Reading a nanobody interface with a DUF1987 domain-containing protein

The target is a DUF1987 domain-containing protein: MKPLVKEATPKTPYLNFNATNGYFQIAGKSIPENPHNLFDPILEWLDDYTSNPLPETKVDIKLEYFNTSSSVFLLSVLKKLKALYKEGYETNICWYCDKKDDDMIEAGEDYQSIIDIPIKIIEV

The starting binder is a nanobody: QVQLVESGGGLVRPGGSLRLSCAASGSSIRSLVVGWYRQAPGKQRELVARIGSKGITKYADSVKGRFTISRDNAKNAVYLQMNSLKPEDTAVYYCNADDLGDWDIDYWGQGTQVTVSS

In silico complex, binder last:
Amino acid sequence: MKPLVKEATPKTPYLNFNATNGYFQIAGKSIPENPHNLFDPILEWLDDYTSNPLPETKVDIKLEYFNTSSSVFLLSVLKKLKALYKEGYETNICWYCDKKDDDMIEAGEDYQSIIDIPIKIIEV
Amino acid sequence: QVQLVESGGGLVRPGGSLRLSCAASGSSIRSLVVGWYRQAPGKQRELVARIGSKGITKYADSVKGRFTISRDNAKNAVYLQMNSLKPEDTAVYYCNADDLGDWDIDYWGQGTQVTVSS
């Protein structure tokens, strides 16, 4: 399964999703003009991964900012990770935010509450 | 649509055993995550054991080593073997089936009472 790797732009995040080691990273800003162009490939990649996943998956979410349309698609990403967790695979999700960014801390806590699986909030 | 019916509950002395059954009808549970939850009076419902569609199990710490969850997809059923029962295991036990990737579709049985008392 090929990794999903995309360089960051001013409006779209860095992506590195690797099925060989089970490490996923999304980092930067998510304010795409067309969120489907960004997120549909991620969701399709995750569907393929979750059909035959590794025993352990580690996910680092390092978003500096995201807009409202991205928030809906990010929830869909987290739903696929929730399904992986509920099947019994080890699934470690970390939400990284600046300790001075109350909005991003609150966003992480909101997702943690909505998804109802462990998400570790890491203030840096 | 999936309908779940629990059975096998009852009154048992401390140290005894019970086997709970969860019979599913309407549709297959083969692709679903199935679990047992329990609720004691005045407490919130808590997970006891869960089994994924590929057979991976998870247990609450309070029941590890005493309880065993299993599934039989051919019989469309899930079981909970409960050994070394304690008074704190007294609760209504509920079977749950969760559609993988769609948490808006949860199926619950009506529950079966387990009472552990002298």

The site centres on the target's helical stretch from Lys79 to Glu87 and the loop residues Gly88 and Tyr89, with target Thr50 to Pro53 alongside. Numbering is sequential along each chain, not by an antibody scheme. All structures here come from a model, and all binding effects are computed from them rather than measured. Each mutant is built on, and compared with, the best design so far, called the baseline.

What does D98E+D106E do in the binder's CDR3 loop? Asp98 forms a salt bridge with target Lys86, while Asp106 has no lasting contact.

Result: The modelled interaction gets stronger, and this mutant becomes the baseline. Glu98 keeps the bridge and Glu106 stays off the target. The longer acid may reach the lysine more comfortably, but neither swap is tested alone.

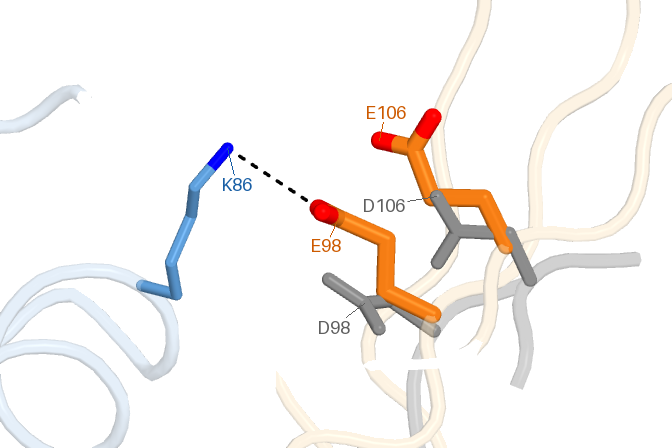
D98E+D106E with target Lys86; old side chains are gray, new ones orange and target residues blue. Throughout, dashed lines are the polar contacts of just the one model drawn; the text follows the consensus of the predictions, so the two can differ.

How does the same lengthening fare in D104E? Binder Asp104 pairs its charge with target Lys82.

Result: Predicted binding is about the same, so the baseline stands. Glu104 keeps the salt bridge and also rests against target Lys79, an extra contact that apparently adds little.

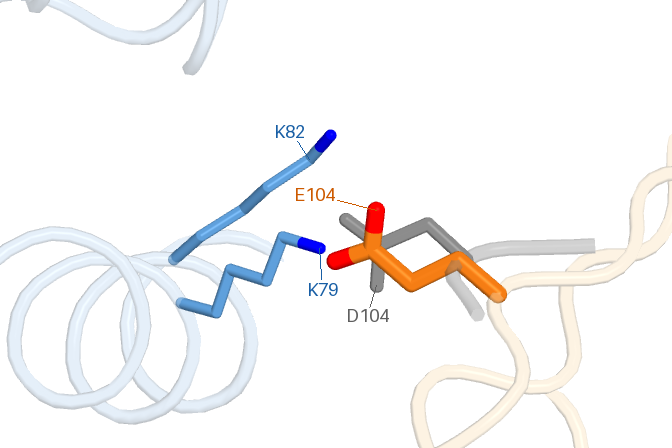
D104E with target Lys79 and Lys82.

What about S53P+I56L in CDR2? Binder Ser53 hydrogen-bonds to target Glu87 through both backbone and side chain, and Ile56 lies against target Gly88 and Tyr89.

Result: This mutant is predicted to bind much more weakly. Leu56 touches the same loop, but Pro53 meets Glu87 without either hydrogen bond. Proline lacks both a backbone NH and a hydroxyl, a plausible cause, though Leu56 may contribute.

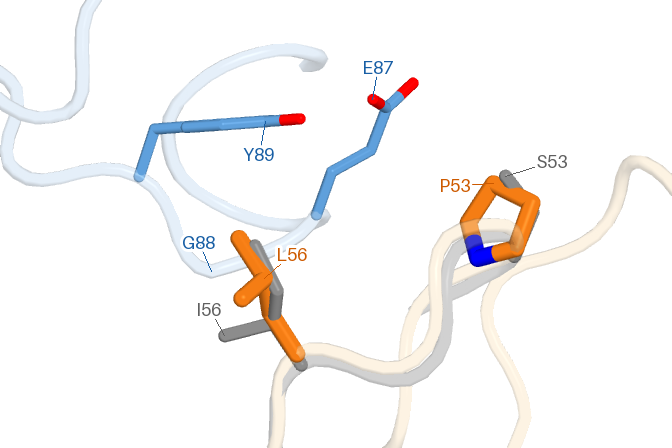
S53P+I56L with target Glu87, Gly88 and Tyr89.

What happens when G52H+I56Y puts two rings into CDR2? Binder Gly52 only grazes target Glu87, while Ile56 covers target Gly88 and Tyr89.

Result: The modelled interaction gets far weaker, with no reliable placement of the binder. Crowding is possible at either position, but there are no trustworthy contacts to inspect.

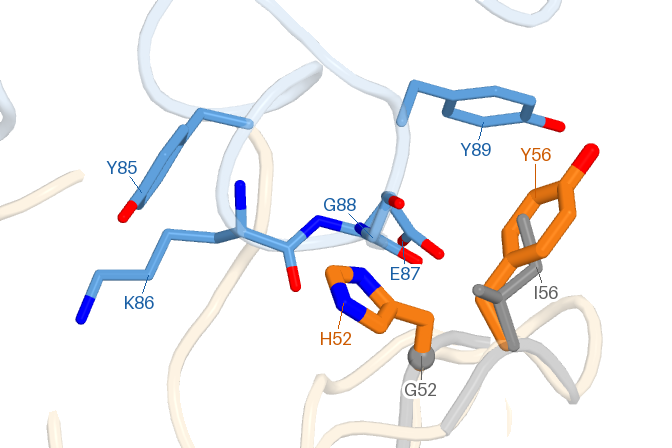
G52H+I56Y laid onto the baseline pose, with target Tyr85 through Tyr89.

How does S31T+S53A compare? Binder Ser31, in CDR1, brushes target Glu87, the residue that Ser53 holds by hydrogen bonds.

Result: Predicted binding weakens. Thr31 makes no persistent contact, Ala53 keeps only the backbone bond, and binder Asp104 loses its bridge to target Lys82. The missing hydroxyl may matter, although the two swaps cannot be separated.

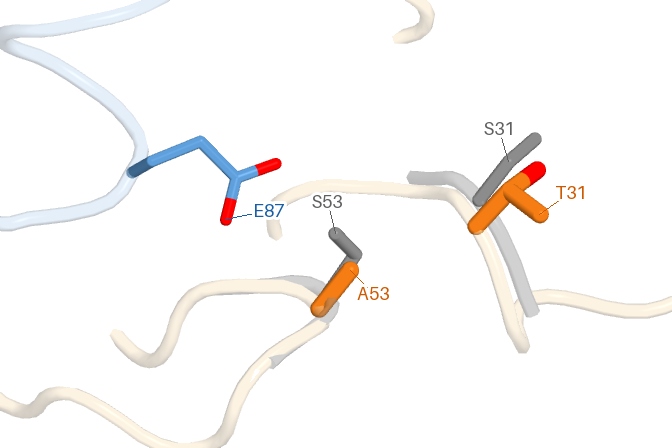
S31T+S53A with target Glu87.

What follows from K58T? The binder's Lys58, in CDR2, leans on target Gly88.

Result: The mutant is predicted to bind more tightly and becomes the baseline. Thr58 hardly reaches Gly88, so added contact does not explain the gain. Removing a positive charge near a lysine-rich site may help.

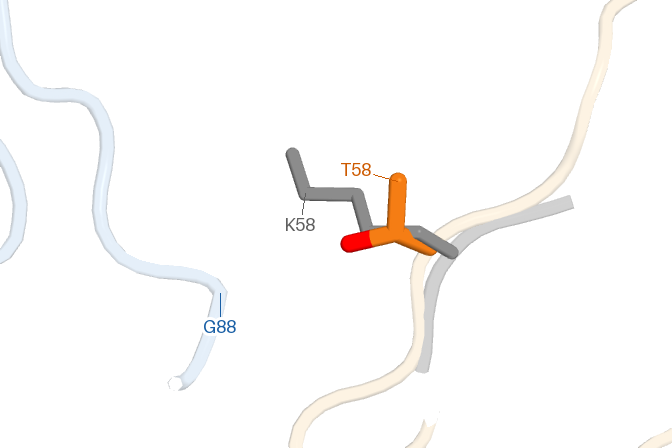
K58T with target Gly88.

What if T58V+E98L makes two binder positions hydrophobic? Thr58 skims target Gly88, and Glu98 lies against target Lys86 in a salt bridge.

Result: The modelled interaction gets weaker. Val58 still skims Gly88, and Leu98 touches Lys86 but cannot pair with its charge. The lost bridge is the likeliest reason, though Val58 could share the blame.

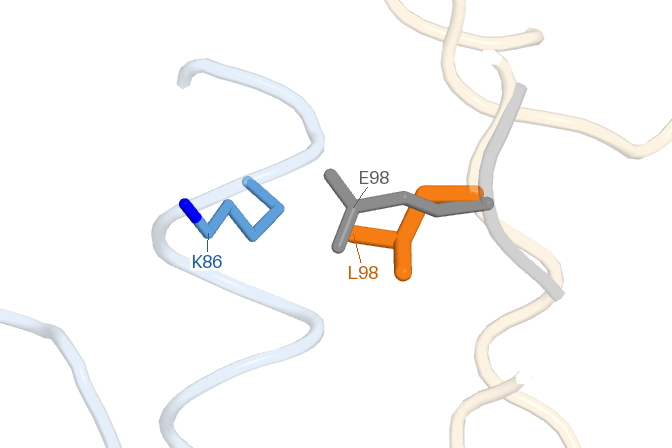
E98L with target Lys86.

Does D104E+I105L shift the prediction? Binder Asp104 bridges to target Lys82, while its neighbour Ile105 has no regular partner on the target.

Result: Predicted binding is essentially unchanged, and neither swap is kept. Glu104 now lies against target Lys79 and bridges to it instead, while Leu105 stays clear. Trading one lysine for another may be an even exchange.

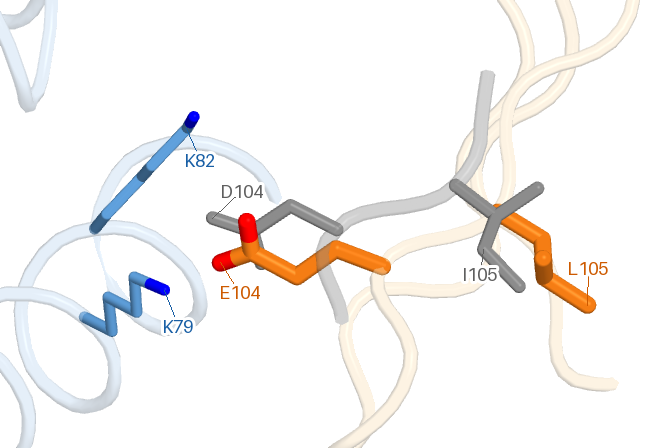
D104E+I105L with target Lys79 and Lys82.

What does S53Y do? It moves the hydroxyl of binder Ser53, a hydrogen-bond partner of target Glu87, to the end of an aromatic ring.

Result: Much weaker binding is predicted, and the model cannot settle on a pose. Tyrosine is probably too large to reproduce serine's close approach.

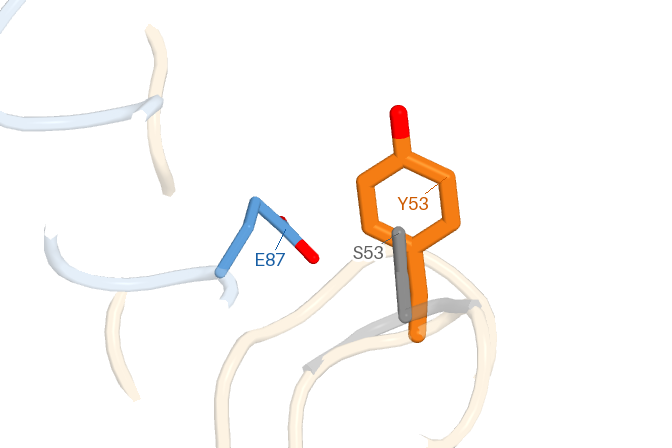
S53Y with target Glu87.

And G52A? This adds a methyl group where binder Gly52 lightly touches target Glu87.

Result: The modelled interaction becomes far weaker, with no dependable pose. Since the swap is made alone, it suggests that this position has no room for a side chain, or needs a backbone shape that glycine adopts most easily.

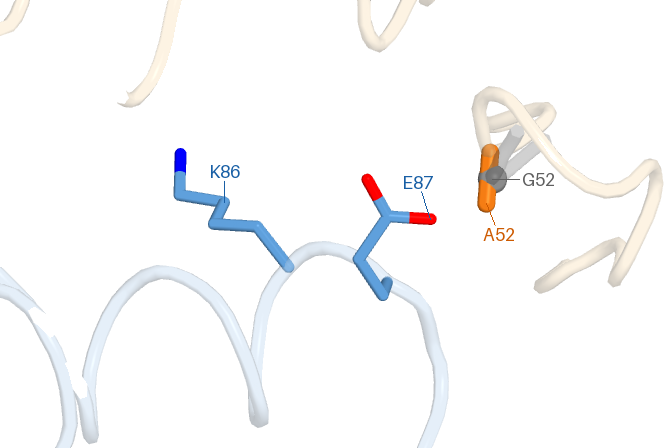
G52A with target Lys86 and Glu87.

How does D104E alone behave with Thr58 in the binder? Asp104 again starts out paired with target Lys82.

Result: The modelled interaction holds level, and the baseline keeps Asp104. Glu104 forms the same bridge, so either acid seems to serve.

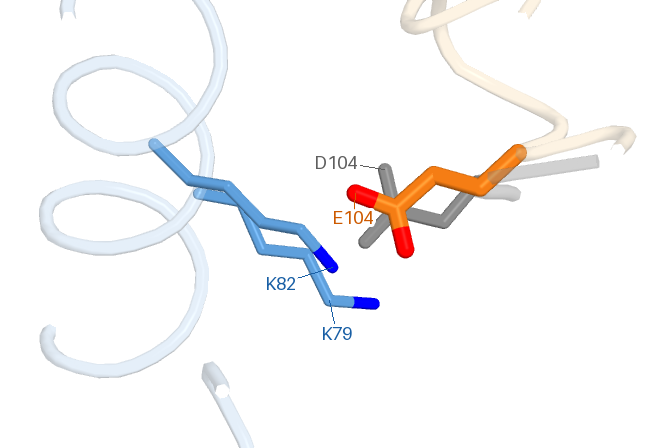
D104E with target Lys79 and Lys82.

What comes of V33M+K54V? Binder Val33, in CDR1, sits against target Lys86 and Glu87, and binder Lys54, in CDR2, hydrogen-bonds to the backbone of target Ser51.

Result: Predicted binding falls sharply, and the binder's placement is uncertain. Methionine may overfill a snug space, and valine's side chain cannot donate a hydrogen bond. Either could be responsible.

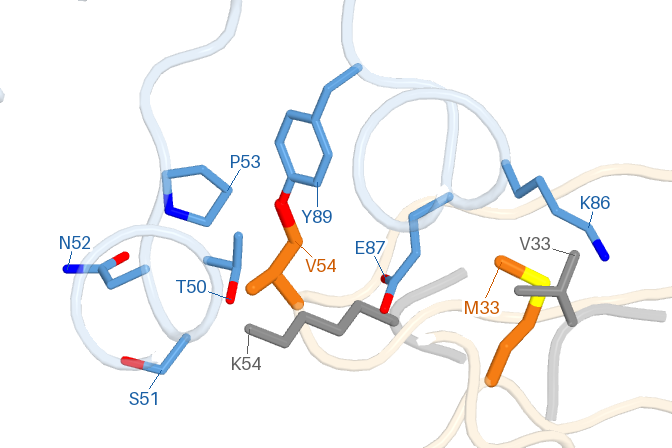
V33M+K54V with target Ser51, Lys86, Glu87 and nearby residues.

How does R50Y+S53Q fare in CDR2? Binder Arg50 touches target Lys86, putting two positive charges close together, and Ser53 bonds to target Glu87.

Result: The mutant is predicted to bind far more weakly and has no convincing pose. Any relief from charge repulsion may be outweighed by a poor fit of the ring or of the longer glutamine.

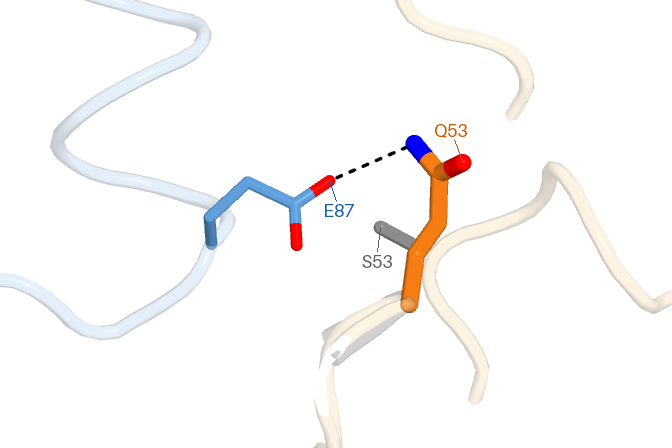
S53Q with target Glu87.

What about G52L+D104S? Binder Gly52 just reaches target Glu87, and Asp104 supplies the acid for target Lys82.

Result: The modelled interaction gets much weaker, leaving no clear pose. Given the alanine result, Leu52 could be enough to explain this, so the cost of losing the acid is unknown.

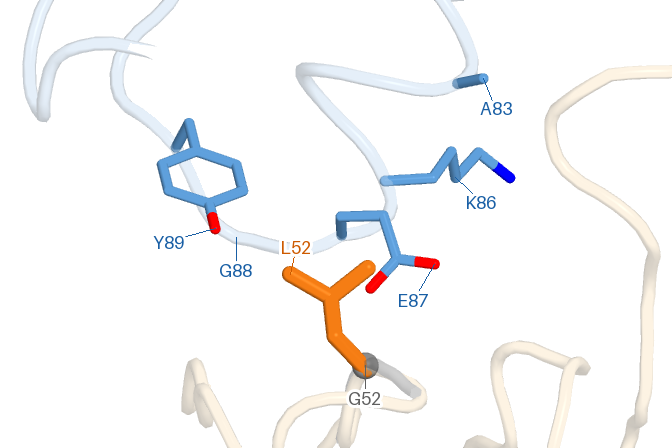
G52L laid onto the baseline pose, with target Ala83 and Lys86 through Tyr89.

What does G52L+D104E give? Leucine again replaces the binder glycine beside target Glu87, while the partner of target Lys82 stays acidic.

Result: Binding is again predicted to be far weaker, without a reliable pose. Keeping the charge brings no rescue, and D104E alone is neutral, which points to Leu52.

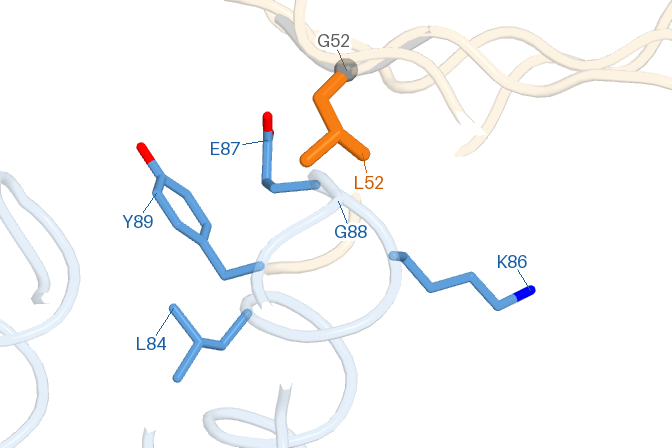
G52L laid onto the baseline pose, with target Leu84 and Lys86 through Tyr89.

What happens with V33R? Binder Val33 rests between a positive and a negative target residue, Lys86 and Glu87.

Result: The modelled interaction weakens greatly, and no trustworthy pose emerges. Arginine may repel Lys86, but excess length is an explanation that also fits the methionine mutant.

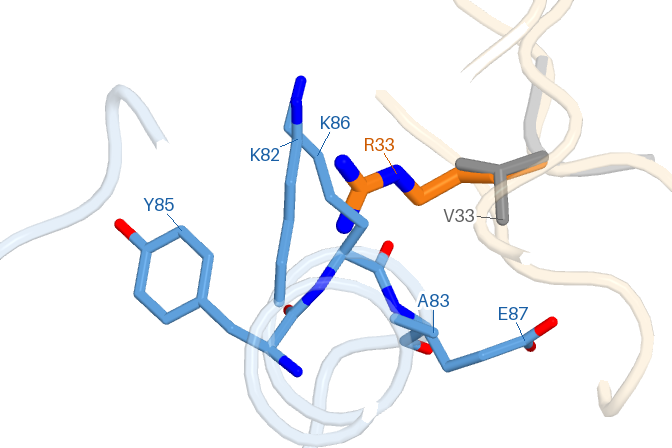
V33R with target Lys82, Ala83, Tyr85, Lys86 and Glu87.

How does W103I+D104E compare? In the binder's CDR3, Trp103 makes no sustained target contact, and Asp104 bridges to target Lys82.

Result: Tighter binding is predicted, and this becomes the baseline. Glu104 keeps the bridge and touches target Lys79, while Ile103 stays off the target. Because D104E alone changes little, the gain seems to need W103I, alone or in combination. The contacts do not explain why, though a smaller residue might let the loop settle differently.

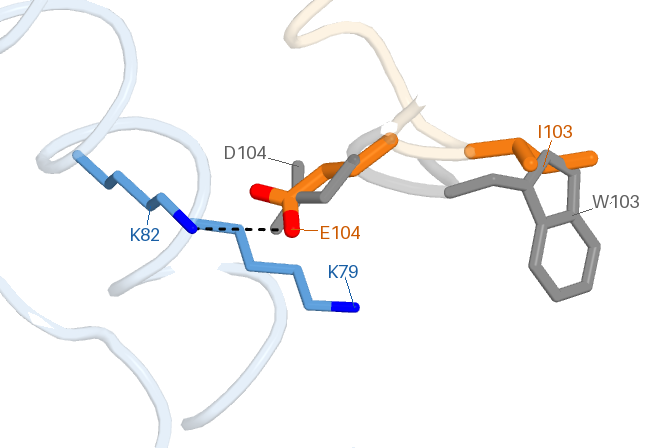
W103I+D104E with target Lys79 and Lys82.

What does S53N+I56L do? Binder Ser53 hydrogen-bonds to target Glu87, and Ile56 rests on target Gly88 and Tyr89.

Result: The mutant is predicted to bind more weakly and is set aside. Asn53 keeps both kinds of hydrogen bond and Leu56 keeps the loop contacts, so the cause is not evident. A subtle difference in shape at either position may count.

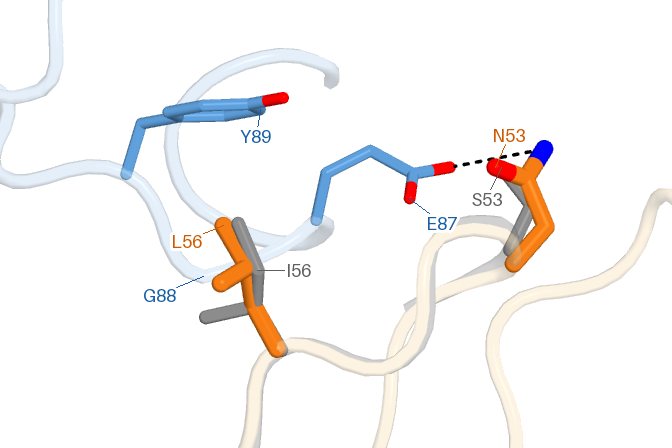
S53N+I56L with target Glu87, Gly88 and Tyr89.

The best design overall carries K58T+D98E+W103I+D104E+D106E and is predicted, with a confidently modelled interface, to bind much more tightly than the starting nanobody: QVQLVESGGGLVRPGGSLRLSCAASGSSIRSLVVGWYRQAPGKQRELVARIGSKGITTYADSVKGRFTISRDNAKNAVYLQMNSLKPEDTAVYYCNAEDLGDIEIEYWGQGTQVTVSS

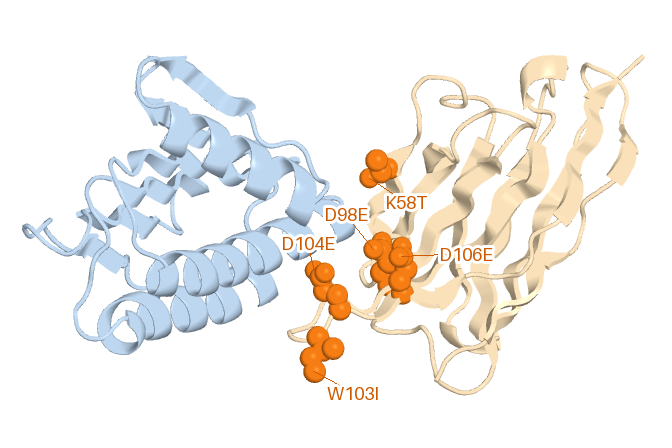
The final complex, with the target pale blue, the binder pale orange and side chains that differ from the start as orange spheres.

Against this target, the predictions favor CDR3 acids facing the helix's lysines: binder Glu98 for target Lys86, and an acid at binder position 104 for target Lys82 and Lys79. Binder Leu100, never varied, adds packing against target Ala83 and Lys86. The predictions also favor Thr58 over lysine and, in their tested pairings, Ile103 and Glu106, although these binder residues make little or no contact.

Around target Glu87, they favor small binder residues: compact Val33, Gly52 with no side chain, and Ser53 with its backbone and hydroxyl hydrogen bonds. The binder also retains Arg50 against target Lys86, Lys54 bonded to target Ser51, and Ile56 on target Gly88 and Tyr89, though none of these is tested alone. The changes to avoid are a side chain at binder position 52, a long one at 33, proline or bulk at 53 and, probably, loss of the acid at 98.